# A helical minibinder against a Chitinophagaceae single-stranded DNA-binding protein

The starting design was an 80-residue helical minibinder, set mainly against the strands of a single-stranded DNA-binding protein from Chitinophagaceae. All structures here were predicted, and every gain or loss in binding was a computer's estimate, not a measurement.

Target sequence, possibly a single domain: MSNVKNNVQLIGHMGADPEVRTLENGTKMTRIRLATTERYKNKQGVWQDETTWHNIVAWEGVAEKAEKFLKKGAHILLEGKLTSRHYTSPNNEKKFVYEVRATNFILLDKKEMEKSSTHNAVEKEEALPF

Starting binder: SRDNIQFIRFIYEDPRKLIKKEPEKAVEEIVGLLGSYIDFLEDKGMTAEAAEAERKADQIEAKFAKSPMAGYEMMAAIIQ

A model of the two together, with the target as the first chain:
């Protein structure tokens, strides 16, 4: 079940292998770099591609799942939360920092689905920009 | 403390050099990570642990206002 009040859903490809770390207190963390590509029609009627890179963090169980099942090039559906935090900069400005925290992901490749317990429940077709 | 440095190095080759060269970027990455961790603890219902993490994050962030290197060193000592 997703949190409908604060929910981020991304479908894309891993840009690199996940970076996994186990901290001294036993907490596991994984950094996930995900690329999403969208098509749009410009003012001249020509289709364009726009790729956005997402920096995503996962903790504990989700981090462990990422370590086990993700690799560069993997095609996934990722679900997460937008988190924010503020701090005061040296010039006394309040600044906000935003992060996507992964809460789950699903592998969309058939072969990767057979290796993981994740079932493909989403459409795999290349989407037209809508 | 080395694990914390390796965590930052995932994005950059030398995290101490990054803090000197690109201090605002390094601070933003650390602050973002702290916020994500606190949110994770709150979602798990670990309220006491989230409150402790919040106190530690406030201390780290106060040091960033004075010196990015001091804040980075405090984070490394706390999170380990």
């Amino acid at each position: 079940m997703s949190n409908v009040k604060n929910n981020v859903q991304l479908i894309g490809h891993m840009g690199a292998d996940p970076e996994v770390r186990t901290l001294e207190n036993g907490t596991k963390m994984t950094r996930i770099r995900l690329a999403t590509t969208e098509r749009y029609k410009n003012k001249q009627g020509v289709w364009q591609d726009e790729t956005t890179w997402h920096n995503i963090v996962a903790w504990e169980g989700v981090a462990e799942k990422a370590e086990k099942f993700l690799k560069k090039g993997a095609h996934i559906l990722l679900e997460g939360k937008l988190t924010s935090r503020h701090y005061t900069s040296p010039n006394n400005e309040k600044k906000f920092v935003y992060e996507v925290r992964a809460t789950n992901f699903i592998l969309l490749d058939k072969k990767e689905m057979e290796k993981s317990s994740t079932h493909n429940a989403v459409e795999k077709e290349e989407a037209l920009p809508f | 403390s080395r694990d914390n440095i390796q965590f930052i190095r995932f994005i950059y080759e030398d995290p101490r050099k990054l803090i000197k060269k690109e201090p605002e970027k390094a601070v933003e990455e650390i602050v973002g990570l702290l916020g994500s961790y606190i949110d994770f603890l709150e979602d798990k219902g670990m309220t006491a642990e989230a409150a402790e993490a919040e106190r530690k994050a406030d201390q780290i962030e106060a040091k960033f206002a004075k010196s990015p290197m001091a804040g980075y060193e405090m984070m490394a000592a706390i999170i380990q």

Helix 2 made most of the contacts. Its V27, E28 and V31 lay against the target's Y87/V97 patch, S36, Y37 and F40 met the target's W59, and D39 and D43 formed salt bridges with the target's K81 and R101. From helix 3, E54, D58 and E61 converged on the target's R85. Helix 1 rested F7 on the target's R21 and M29. The starting design served as the running best at the outset.

## The surface from the target's W59 to R85

A57R, in helix 3, was predicted to be very harmful. The alanine had only grazed the target's R85, and with arginine the binder could no longer be placed with confidence. A long, positive side chain beside R85 may have brought crowding and repulsion, though there were no reliable contacts to confirm either.

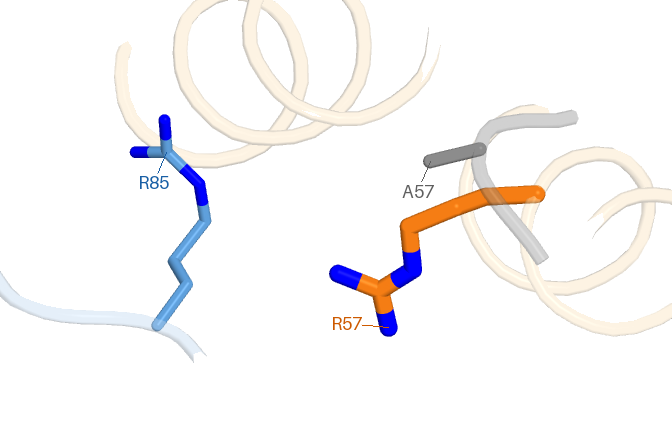
A57R near the target's R85, with the old side chain in gray, the new one in orange and target residues in blue. Each close-up shows one of several predicted models, with close polar atoms joined by dashes; the text goes by what most predictions agree on, which may be fewer bonds.

I11Q/D39Q was predicted to be harmless. Position 11, in helix 1, had no lasting contact with the target in either form. Q39 gave up the salt bridges to the target's K81 and R101 but lay against both, hydrogen bonding to R101 and the backbone of L82. Neutral polar contacts may have substituted for charge. Neither change was kept.

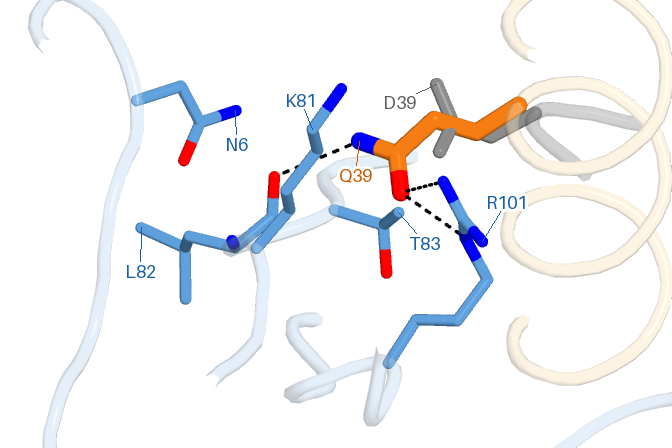
D39Q with the target's K81, L82, T83 and R101.

For F40M in helix 2, the prediction was no real change. Methionine covered the same target residues as phenylalanine, W59, E60 and R101, while the binder's F10 came onto the target's R21. A flexible hydrophobic side chain apparently served as well as a ring. F40 stayed.

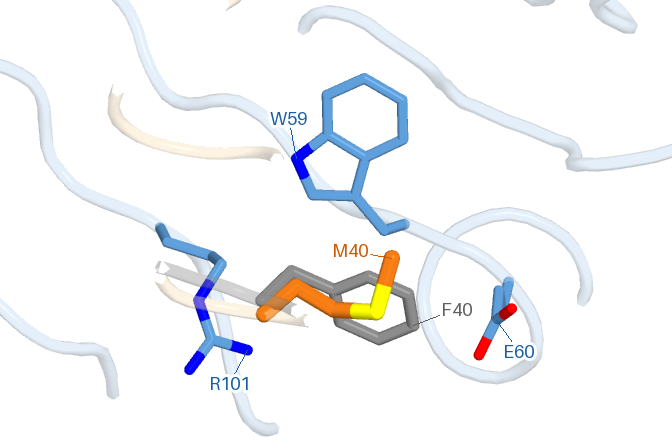
F40M beside the target's W59, E60 and R101.

A57V was predicted to be harmful. Valine pressed on the target's R85, which alanine had scarcely reached, and the binder shifted. Its E29 gained a salt bridge to the target's R31 and its Y37 reached L23, but V31 lost the target's V97 and E61 no longer packed against R85. Since arginine had also fared poorly, limited room seemed the likeliest shared cause. Alanine was retained.

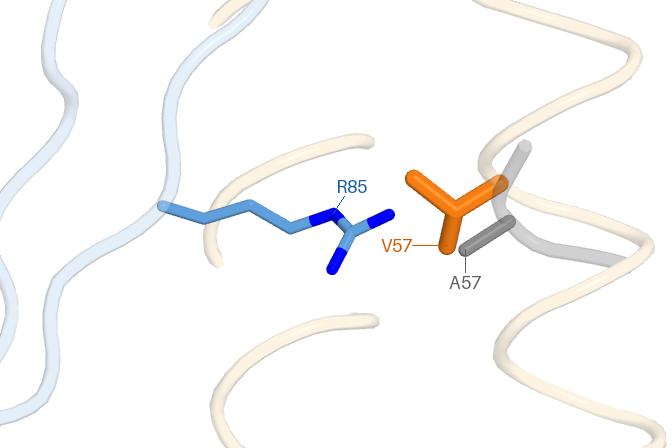
A57V next to the target's R85.

E54K, also in helix 3, was predicted to be harmless but was not adopted. The glutamate's salt bridge to the target's R85 disappeared, and lysine made only glancing contact. With the binder's D58 and E61 also paired to that arginine, this bridge may have been redundant.

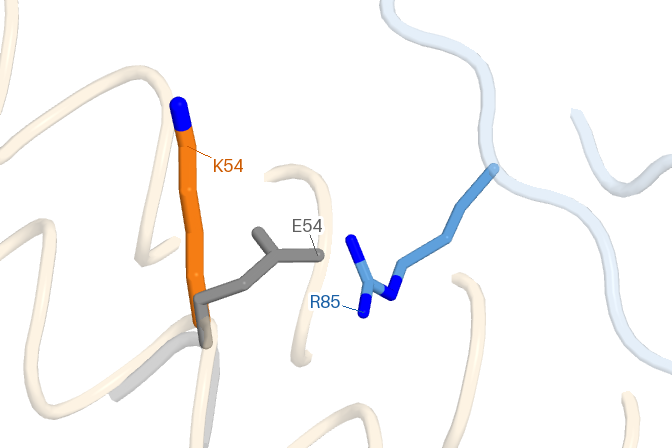
E54K and the target's R85.

The variant S36N/Y72F was predicted to be helpful and became the running best. In helix 2, serine had hydrogen bonded only to the target's W59. Asparagine kept that bond, added bonds to E99 and the backbone of V100, and packed against V57 and R101. Elsewhere, the binder's F10 backbone bonded to the target's R21, and D43 settled against R101 as F40 left it. Position 72, in helix 4, stayed clear of the target. The longer reach at 36 was a plausible source of the gain, but neither change was tried alone.

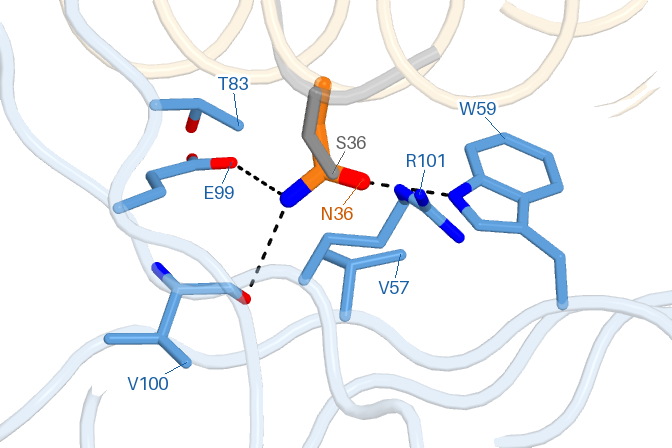
S36N among the target's V57, W59, E99, V100 and R101.

I38N, in helix 2, was predicted to be harmful and was dropped. Isoleucine had just brushed the target's R85, asparagine made no consistent contact, and the binder's Y37 gained the target's L23. These small differences did not explain the outcome. The isoleucine may instead have supported the binder's own hydrophobic packing.

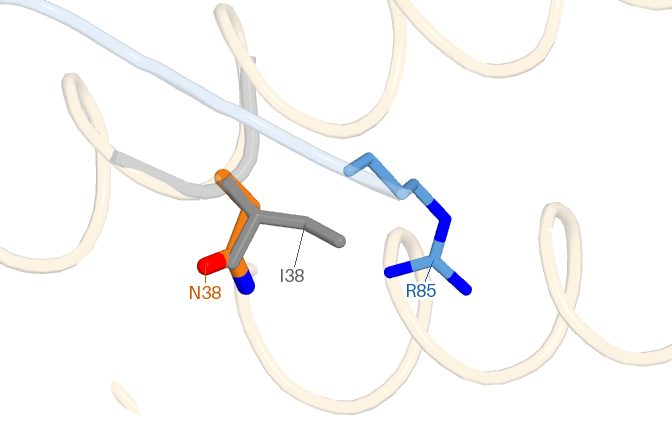
I38N near the target's R85.

## Helix 1 and the target's R21 to R31 stretch

P15E was predicted to be very helpful. Proline had made no regular contact with the target, whereas glutamate formed a salt bridge with its R31. Helix 1 also engaged a target loop, with R2 pairing to the target's E24 and D3 hydrogen bonding to and lying against N25. In exchange, the binder's F10 lost the target's E24 and its backbone bond to R21, and L33 left M29. The gain could have come from the new charge pair, from freeing the backbone of proline's constraint, or both. This variant became the running best.

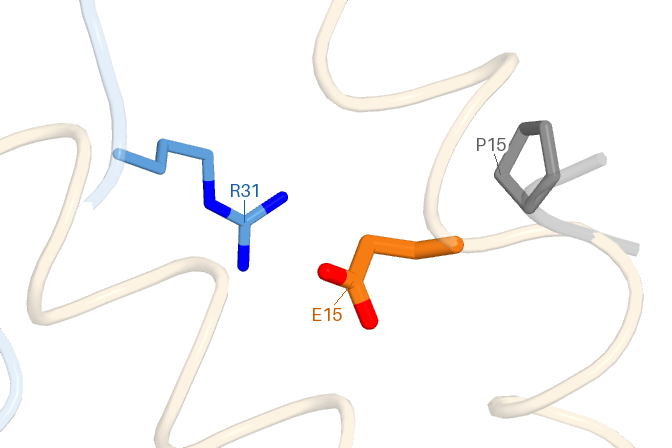
P15E and the target's R31, with the old binder laid onto the new pose.

The prediction for F7Y was neutral. Both rings lay on the target's M29 and W59, and the added hydroxyl found no new partner, so F7 remained.

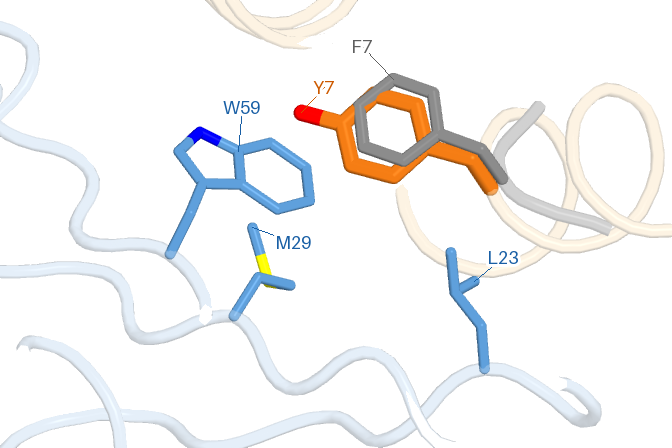
F7Y with the target's L23, M29 and W59.

F10L/K44P was predicted to be harmless. Leucine kept phenylalanine's contacts with the target's R21 and L23 but not T22. Proline at 44, in helix 2, removed the lysine's salt bridge and packing with the target's E60. The binder's N36 gained the target's R101, while Q6 lost L23 and E28 lost Y87. The bridge to E60 appeared dispensable, at least in this pairing. Neither change was carried forward.

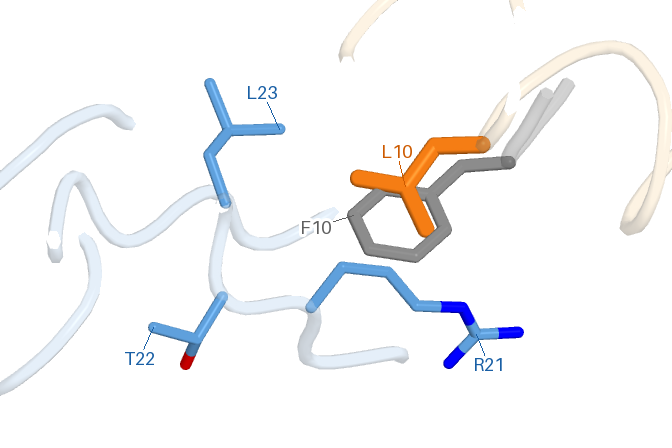
F10L against the target's R21, T22 and L23.

## Helices 2 and 3 along the target's strands

Reversing a helix 3 charge with E61K was predicted to make little difference. Glutamate had packed on the target's R85 and Y87 and paired with R85, while lysine hydrogen bonded to the backbone of H86. The binder's D39 switched its salt bridge from the target's K81 to R85, the G35 backbone also bonded to R85, and F7 reached L23, although N36 lost its bond to V100. New partners for R85 may have offset the loss. E61 was kept.

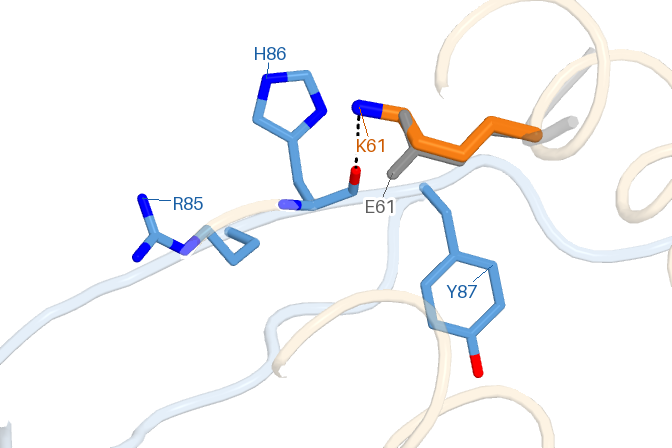
E61K beside the target's R85, H86 and Y87.

D39E/D43S was predicted to be harmless. The longer acid at 39 preserved the salt bridges to the target's K81 and R101 and the packing on K81 and T83. Serine at 43 lost the bridge to R101 and hardly reached it. One acid facing these basic residues seemed sufficient, and the running best stood.

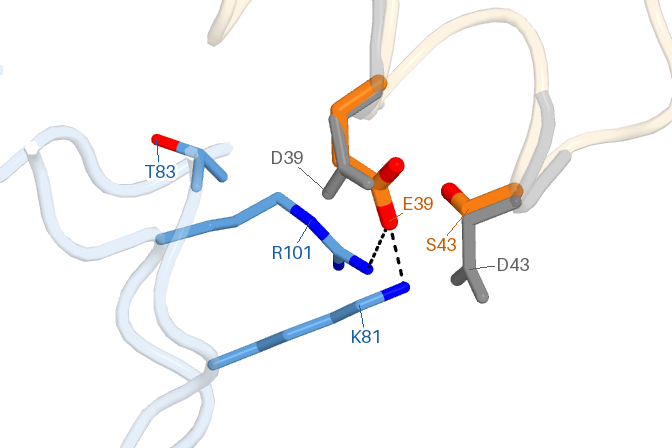
D39E/D43S with the target's K81, T83 and R101.

With A65S in helix 3, the predicted effect was negligible. Serine sat against the target's T88 as alanine had, without gaining a hydrogen bond, and the binder's E28 slipped off the target's Y87. Either small side chain seemed to fit, and alanine stayed.

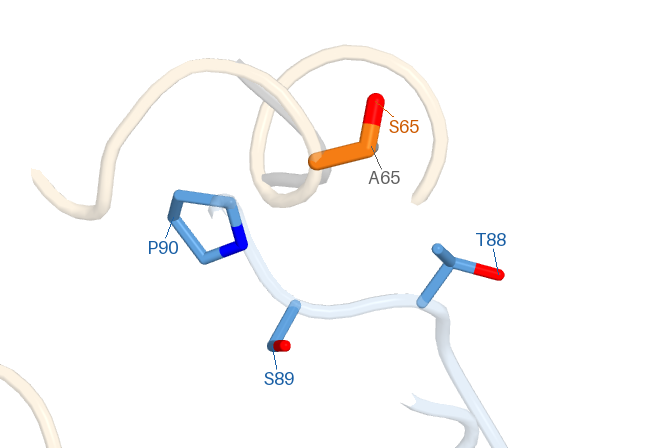
A65S near the target's T88, S89 and P90.

E28R, in helix 2, was predicted to be harmless and was not retained. Arginine lay on the target's Y87 and V97 just as glutamate had. The contact probably relied on the side chain's carbon stem more than on its charge.

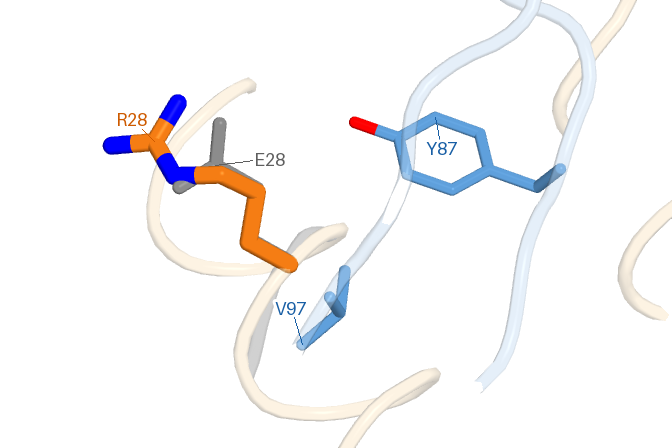
E28R over the target's Y87 and V97.

The variant N36I/D39Y was also predicted to be neutral. Isoleucine lost the hydrogen bonds to the target's W59, E99 and V100 but packed on V57, E99 and R101. Tyrosine gave up the salt bridges to K81 and R101 and rested on T83 and R101. Packing apparently compensated for the polar contacts, suggesting that filling the space at 36 mattered more than any particular hydrogen bond. The running best kept N36 and D39.

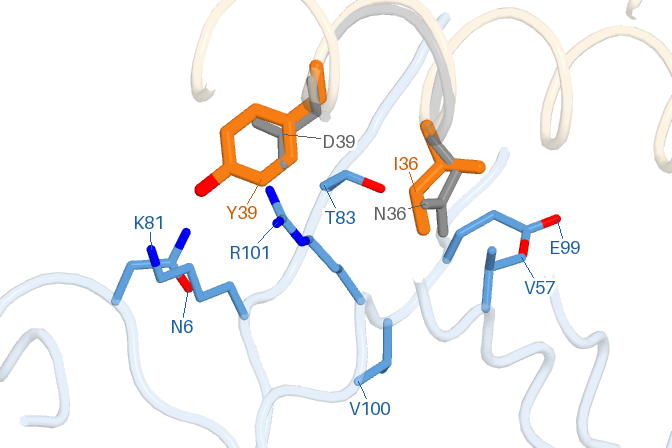
N36I/D39Y among the target's V57, K81, T83, E99 and R101.

On its own, D43S was predicted to be harmless. Serine again lost the salt bridge and most contact with the target's R101, against which the binder's N36 now packed. In helix 1, R2 lost its bridge to the target's E24 and Q6 its bond to that residue's backbone. The charge at 43 looked optional, though D43 remained.

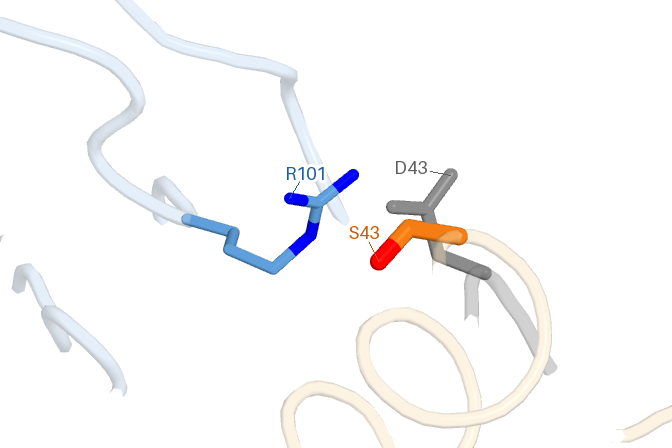
D43S and the target's R101.

## Helix 1 at the target's E24 and N25 loop

D3E/F10Y was predicted to leave binding about the same. Glutamate still lay against the target's N25 but lacked aspartate's hydrogen bond. Tyrosine kept the target's R21 and exchanged T22 and L23 for M29, and the binder's R2 lost its bridge to the target's E24. This edge seemed to accept several arrangements, and neither change was kept.

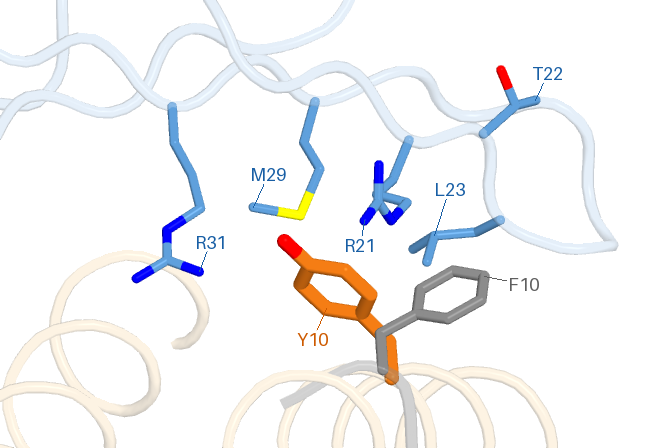
F10Y with the target's R21, T22, L23, M29 and R31.

## The resulting design and the target's preferences

The best design overall was P15E/S36N/Y72F. Its interface was modelled with confidence, and it was predicted to bind far better than the start.

Final binder: SRDNIQFIRFIYEDERKLIKKEPEKAVEEIVGLLGNYIDFLEDKGMTAEAAEAERKADQIEAKFAKSPMAGFEMMAAIIQ

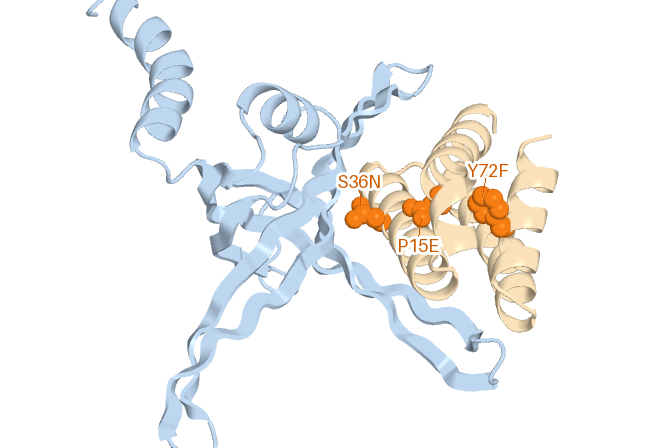
The whole final complex, with the target in pale blue, the binder in pale orange and the side chains that differ from the start as orange spheres.

The predictions favored a binder with helix 2 laid across the target's strands and glutamate in place of proline at 15, facing the target's R31. They also favored a side chain larger than serine at 36, near the target's V57 and E99. Asparagine arrived there alongside Y72F, and isoleucine matched it alongside D39Y.

Hydrophobic side chains covered the target's M29 and W59 region, with phenylalanine or tyrosine at binder position 7 and phenylalanine or methionine at 40. Position 10 accepted leucine or an aromatic ring against the target's R21. The binder's Y37, on the target's W59, and V27 and V31, on the Y87/V97 patch, contributed packing but were never varied.

Acids complemented the target's K81, R85 and R101, yet the bridges from binder positions 43, 54 and 61 could each be given up, and 39 tolerated neutral replacements in paired changes. The predictions disfavored enlarging the binder's A57 to valine or arginine and replacing its I38 with asparagine. Near the target's R85, they pointed to keeping 57 small and 38 hydrophobic.